# Nanobody mutations against a Paramecium MORN repeat protein

The target, a MORN repeat protein from Paramecium: MHGQGILEDFLNKTKYIGQFKDGQKDGEGIFKISDQQEIEGTFRNDQPSGKCKERICQVVVENLKKNLIETLEEGEYNNGIKTGVFSSITTSNDLIIQKTKYYENGQLIYEEEDDS

The starting nanobody, numbered sequentially along its chain: QVQLVESGGGLVQPGGSLRLSCVDSRSSGVNLIRNWYRQAPGKERELVAALDDNGNTNYADSVKGRFTISRDNAKNTVYLQMRDLKPEDTAVYYCNLRNIFTRKPGPWGQGTQVTVSS

The predicted pose of the binder on its target:
């Protein structure tokens, strides 16, 4: 199938909304990995490849209070693997932390908090 | 190429417990879902539990509250803790890895037999 479509996998609780080519995720799209994690950007051969944004949401309970932590990361993917420099913004209540992260072969090598 | 070795199966009475283990001797990469499947005689292989790299889990309705999937990253081992076992849990249990994007399963291992019988 080609063009815009939706693919849901109830077994693994994933959902893709975006472009397809020859039955594969190819083009611009949003892939929901879970209720707490998604990747939006360029896909090729079913995998993120190109510039993408990743959203990760976490709920942390401290002193009987729930805190929602949201991290947005943006950078390059190559065949599903993060590579190179990523910008990262983490938001918790009114606190905003910006970081520059460096990935090699999908692994975080170093990160540094930005002063803005 | 994946070398998965399942173990921990056996014969157990109804209401009993077992912990299955799955060792990946080739080291695991990123973007993987660790799965336990089971196949009873004459039935299709079905997903029992799944665990992703972020700790998110999913369970078949028939095992919710009784089975727990977990992982020890230092040992490259995935566990399935089974409690309150019932005769209908009798099956060969398999572990398998899937890439979260392509969803293609890796090669199947030999599995480990779980038999729940009085």

None of these binders was made or assayed, so all structures and binding effects are predictions.

## Trial 1

The binder received S to N at position 28 (CDR1) and N to I at position 54 (CDR2). S28 had no stable contact, and N54 hydrogen-bonded to target Q37.

The variant ranked far better than the start and became the incumbent, the design to beat. I54 packed against target Q36, Q37 and I56, and its backbone hydrogen-bonded to target Q58. Binder D53 and N56 gained hydrogen bonds, while N28 only grazed target Q107. Nonpolar packing at 54 probably mattered most, although neither mutation was tried alone.

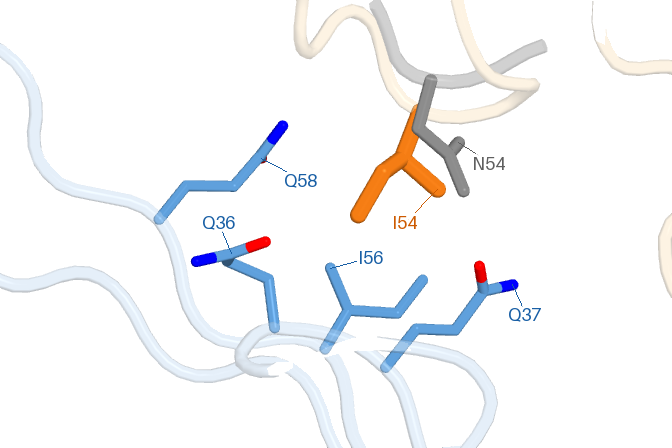
N to I at position 54 beside target Q36, Q37, I56 and Q58, with the old side chain gray, the new one orange and target residues blue. In every panel, a dashed line is a polar contact in that particular model; the text counts only contacts that most of the models share.

## Trial 2

The only mutation was D to V at position 53, where the aspartate hydrogen-bonded to target Q37.

The predicted effect was negative, and the incumbent stayed. Valine scarcely reached that glutamine, and its inability to form a side-chain hydrogen bond likely explained the loss.

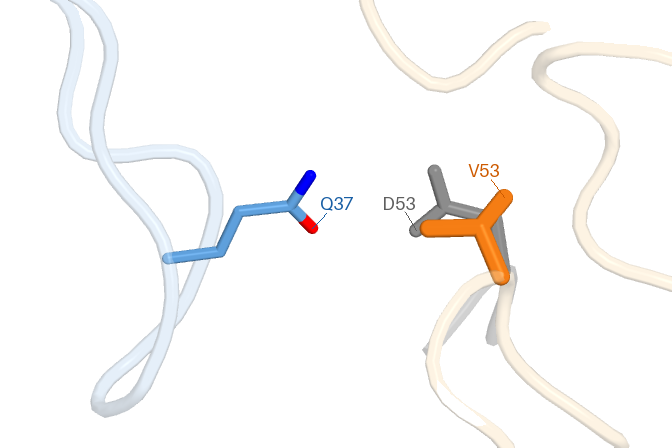
D to V at position 53 beside target Q37.

## Trial 3

This trial combined I to V at position 54, N to R at position 56 and I to Q at position 100 (CDR3). The original residues respectively packed around target Q37, hydrogen-bonded to target Q36 and packed against target I33.

The combination was far inferior by the score and was discarded. V54 lost target Q36 and Q58, R56 and Q100 made only glancing contacts, and binder D53 lost its hydrogen bond. Several small losses may have added up.

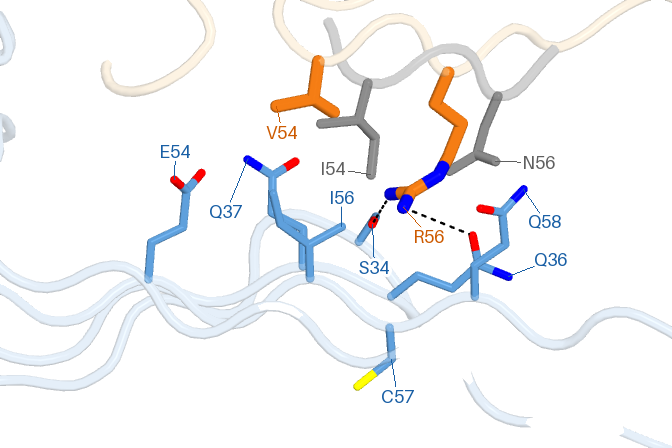
I to V at position 54 and N to R at position 56 near target Q36, Q37, I56 and Q58.

## Trial 4

I to V at position 54 was joined by N to D at position 99 and F to L at position 101. Binder I54 packed as before, N99 brushed target Q47, and F101 sat among target F31, I33, I39, P48 and G80.

The variant ranked far worse, with no reliable binding pose, and was dropped. Leucine may have underfilled the largely hydrophobic pocket around position 101, but the other mutations could have contributed.

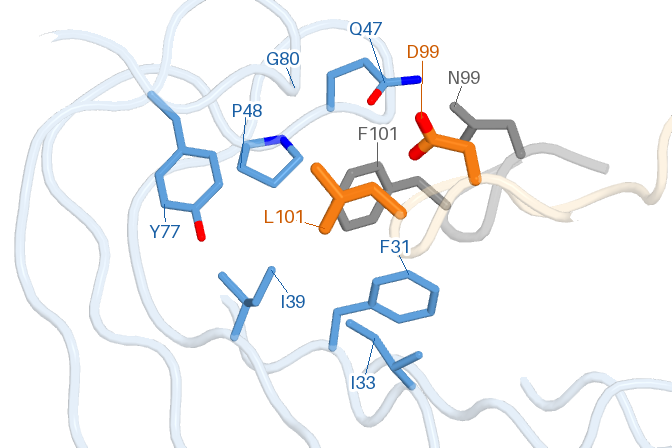
F to L at position 101 and N to D at position 99 near target F31, I39, Q47 and P48.

## Trial 5

The mutations were N to Q at position 56, F to L at position 101 and R to T at position 103. N56 hydrogen-bonded to target Q36, F101 occupied its pocket, and R103 hydrogen-bonded to the backbone of target N12 and I33.

These changes were expected to hurt greatly, so the incumbent stood. Again no dependable pose emerged. The leucine shared with trial 4 was the natural suspect, though threonine also lacked arginine's reach.

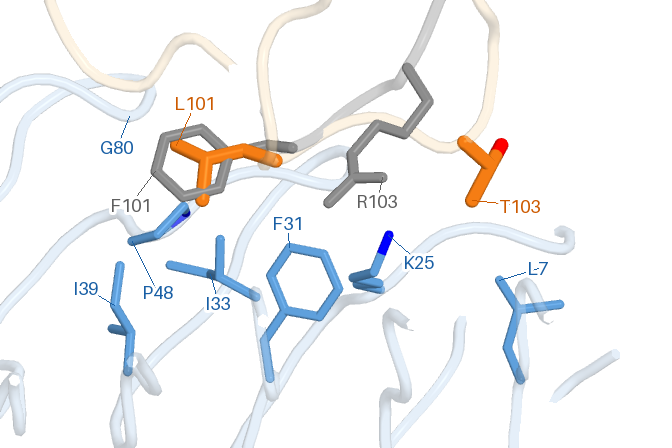
F to L at position 101 and R to T at position 103 near target L7, F31, I33 and I39.

## Trial 6

The binder received N to H at position 31, R to K at position 98 and R to H at position 103. N31 hydrogen-bonded to the backbone of target G80, R98 had no lasting partner, and R103 held target N12 and I33.

The predicted effect was roughly neutral, and the incumbent was kept. H31 hydrogen-bonded to target E54 and packed against target Y77 and K82. K98 remained unengaged, while H103 kept only packing on target N12. Gains and losses, here and elsewhere, apparently balanced.

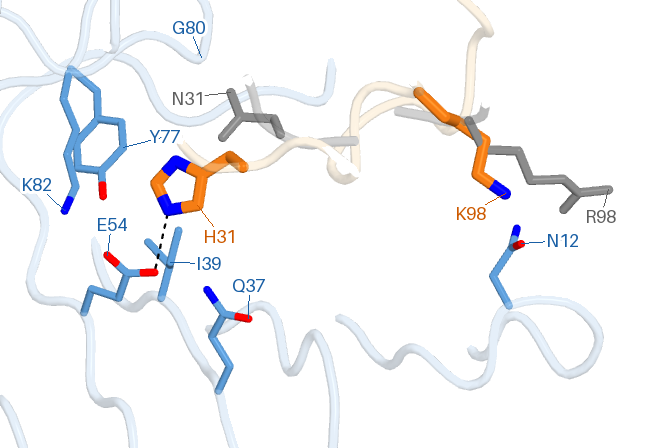
N to H at position 31 and R to K at position 98 with target N12, E54, Y77, G80 and K82.

## Trial 7

F to N at position 101 was tried alone, replacing the ring that lay among target F31, I33, I39, P48 and G80.

The variant ranked far worse and was rejected. It could not be placed reliably on the target, suggesting that a small polar amide could not replace the ring as a hydrophobic anchor.

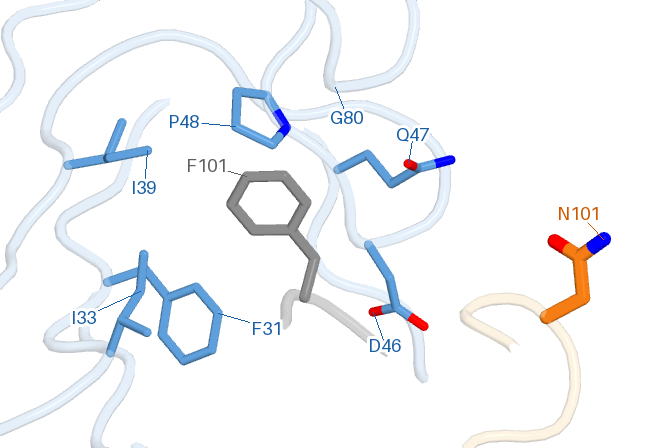
F to N at position 101, laid onto the earlier design's pose, among target F31, I33, I39 and P48.

## Trial 8

N to Y at position 99 accompanied F to I at position 101. N99 lightly touched target Q47, next to the pocket holding binder F101.

The predicted effect was strongly negative, leaving the incumbent in place. The binding pose was again uncertain. As with leucine, hydrophobicity without a broad, flat ring may have been insufficient, although the bulky Y99 could also have interfered.

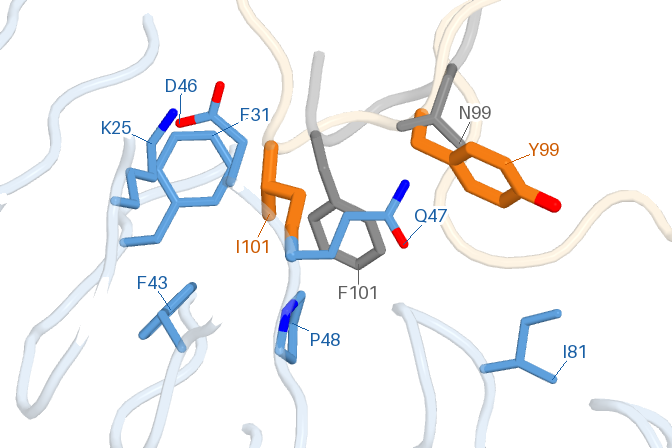
F to I at position 101 and N to Y at position 99 near target F31, Q47 and P48.

## Trial 9

This trial made V to I at position 30, N to V at position 56 and P to D at position 105. V30 packed against target G106, N56 hydrogen-bonded to target Q36, and P105 had no stable contact.

Superior by the score, the variant became the incumbent. I30 reached target Q107 as well as G106, and binder T102 gained packing on target Q47. V56 merely brushed target Q36, and D105 found no partner. The extra packing may have outweighed lost hydrogen bonds, but no mutation could be credited individually.

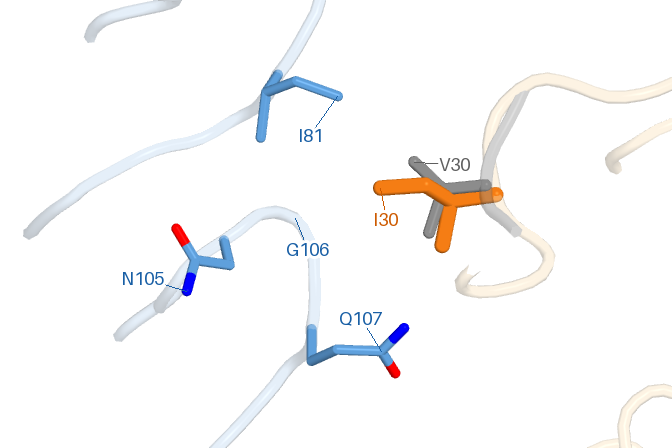
V to I at position 30 beside target I81, G106 and Q107.

## Trial 10

N to D at position 28 was paired with I to S at position 30. N28 grazed target Q107, while I30 packed against target G106 and Q107.

The pair ranked worse and was not kept. Both new residues skimmed target I81, and S30 only brushed target G106. Serine probably offered too little nonpolar surface, though the added charge at 28 might also have mattered.

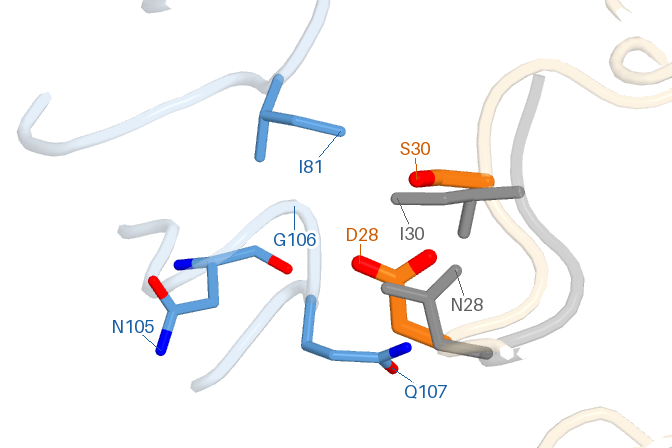
I to S at position 30 and N to D at position 28 near target I81, G106 and Q107.

## Trial 11

The mutations were D to Y at position 53 and F to Y at position 101. D53 hydrogen-bonded to target Q37 but lay near the like charge of target E54, and F101 filled its pocket.

The variant was far inferior by the score, and the incumbent remained. Y53 had no lasting contact, whereas Y101 touched the same residues as phenylalanine. The lost hydrogen bond echoed trial 2, and burying a hydroxyl at 101 may have added a cost.

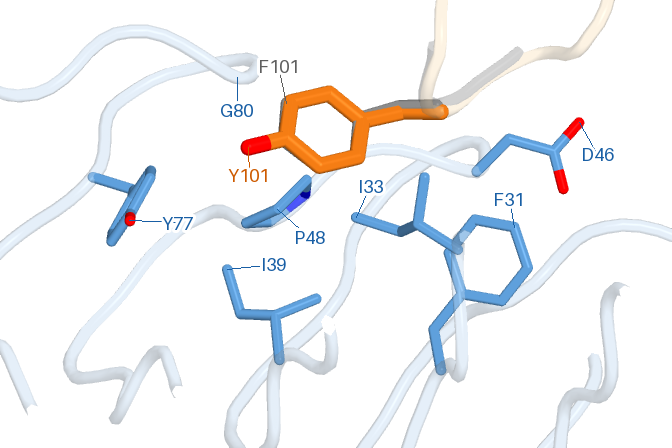
F to Y at position 101 among target F31, I33, I39, P48 and G80.

## Trial 12

The single mutation was I to F at position 33 in CDR1, where the binder's isoleucine had no stable target contact.

The predicted effect was strongly positive, giving a new incumbent. F33 packed against target N12 and T14. Binder N35 gained a hydrogen bond to target N12, and framework residues Y37 and L47 packed against target L11. Although binder I30 lost target G106 and F101 lost target I33, the larger ring apparently bridged a gap and brought a wider surface into contact.

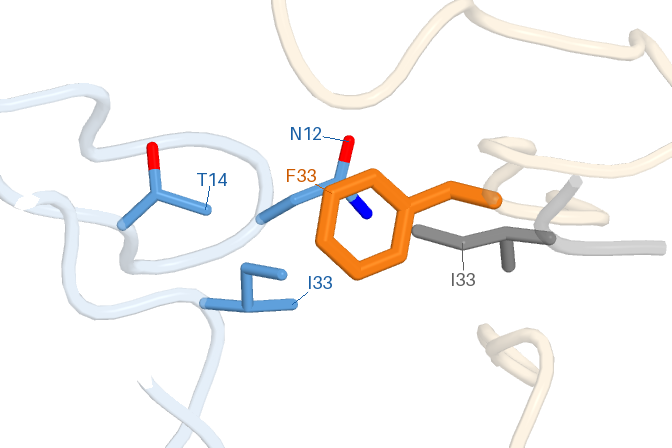
I to F at position 33 beside target N12, T14 and I33.

## Trial 13

The binder received N to D at position 35, R to K at position 98 and F to W at position 101. N35 hydrogen-bonded to target N12. R98 now did so too, while forming a salt bridge with target D9 and packing on target L11. F101 lay against target F31, I39, Q47 and P48.

The variant ranked far worse and was discarded. W101 touched more residues and hydrogen-bonded to the backbone of target G80, but D35 and K98 were unengaged, and binder F33 lost its packing. Disruption around target N12 likely outweighed any gain in the pocket.

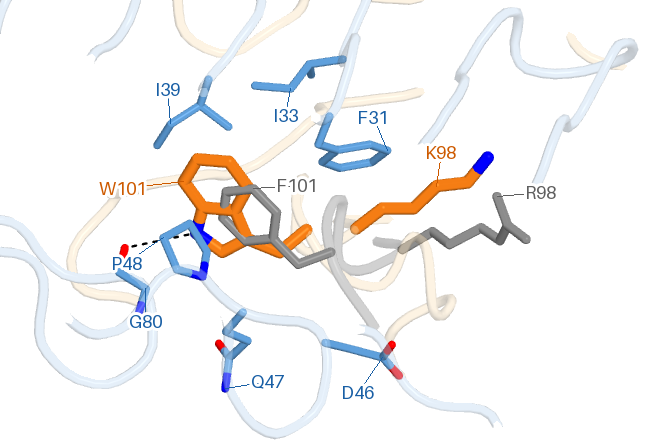
F to W at position 101 and R to K at position 98, with target F31, I39, Q47, P48 and G80.

## Trial 14

N to L at position 31 came with I to R at position 100. N31 hydrogen-bonded to the backbone of target G80, and I100 packed against target F31 and I33.

The pair was expected to hurt badly and was dropped. No trustworthy pose was found. Removing a hydrogen bond and placing a charge against a hydrophobic patch were both plausible causes.

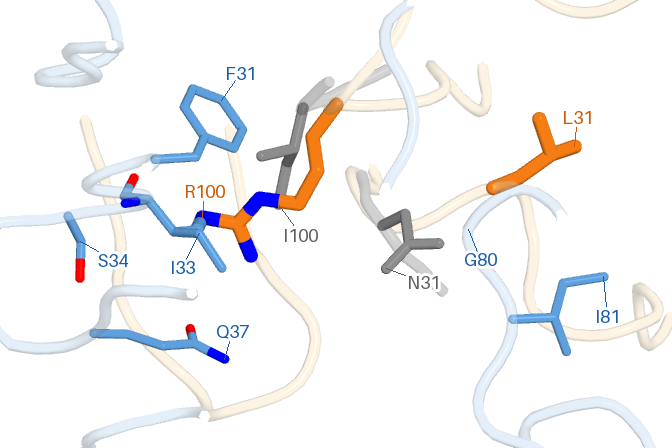
I to R at position 100 and N to L at position 31 near target F31, I33 and G80.

## Trial 15

The mutations were F to G at position 33, N to Y at position 35 and R to K at position 103. F33 packed against target N12 and T14, and N35 hydrogen-bonded to target N12. R103 now packed against target L7 and D9, near the like charge of target K25.

The predicted effect was strongly negative, so the incumbent stood. G33 and Y35 made no stable contacts, K103 made only light ones, and the framework lost target L11. This probably undid the gains of trial 12.

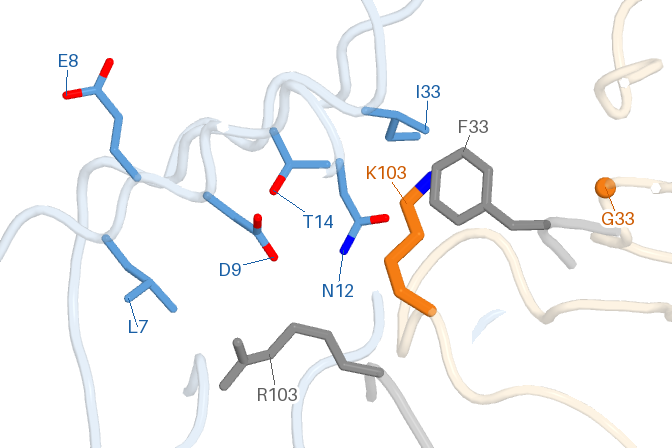
R to K at position 103 and F to G at position 33 near target L7, D9, N12 and T14.

## Trial 16

This trial combined N to G at position 31, N to R at position 35 and I to V at position 100. The asparagines hydrogen-bonded to target G80 and N12 respectively, and I100 packed against target F31 and I33.

The variant ranked far worse and was not adopted. R35 still bonded to target N12, but G31 made no stable contact and V100 kept only target F31. The pose shifted and binder F33 lost its packing, suggesting that one preserved hydrogen bond could not hold the arrangement together.

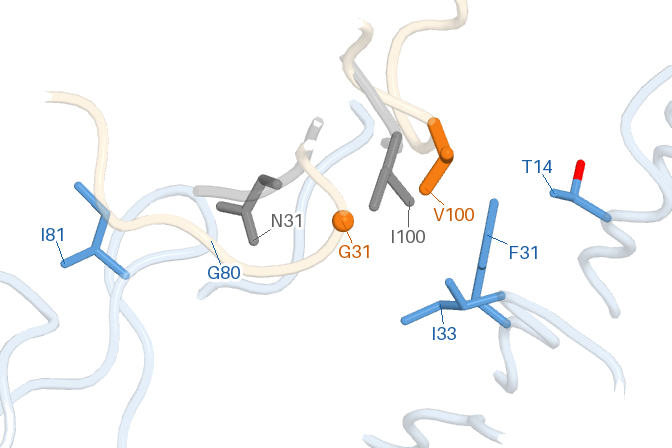
I to V at position 100 and N to G at position 31 near target F31, I33 and G80.

## What the predictions favor

The best design, from trial 12, ranked far better than the start and had a confidently predicted interface. It carried N28, I30, F33, I54, V56 and D105 as its mutations.

Its sequence: QVQLVESGGGLVQPGGSLRLSCVDSRSNGINLFRNWYRQAPGKERELVAALDDIGVTNYADSVKGRFTISRDNAKNTVYLQMRDLKPEDTAVYYCNLRNIFTRKDGPWGQGTQVTVSS

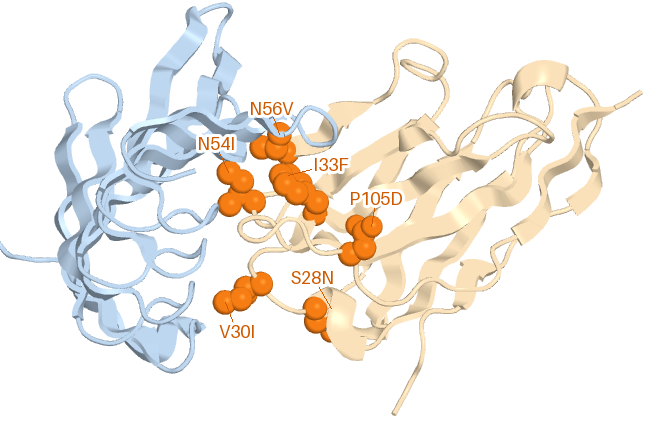
The final complex, with the target pale blue, the binder pale orange and side chains that differ from the start as orange spheres.

The predictions favor two aromatic anchors on the binder: F101 against target F31, I39, Q47 and P48, and F33 against target N12 and T14. Both are supported by single mutations. Around the second, binder N35 and R98 supply polar bonds to target N12, R98 pairs with target D9, and framework Y37 and L47 cover target L11.

Isoleucine appears to suit binder positions 30, 54 and 100, which meet target I81, Q37/I56 and F31/I33 respectively. Position 31 seems to want a hydrogen-bonding side chain, with asparagine reaching the backbone of target G80.

The predictions argue against replacing F101, especially with a small polar residue, and against valine at 53, at least while the aspartate there bonds to target Q37. More tentatively, since these mutations came in combinations, they discourage shrinking the hydrophobic side chains, putting polar or charged groups at 100, and disturbing the network around target N12.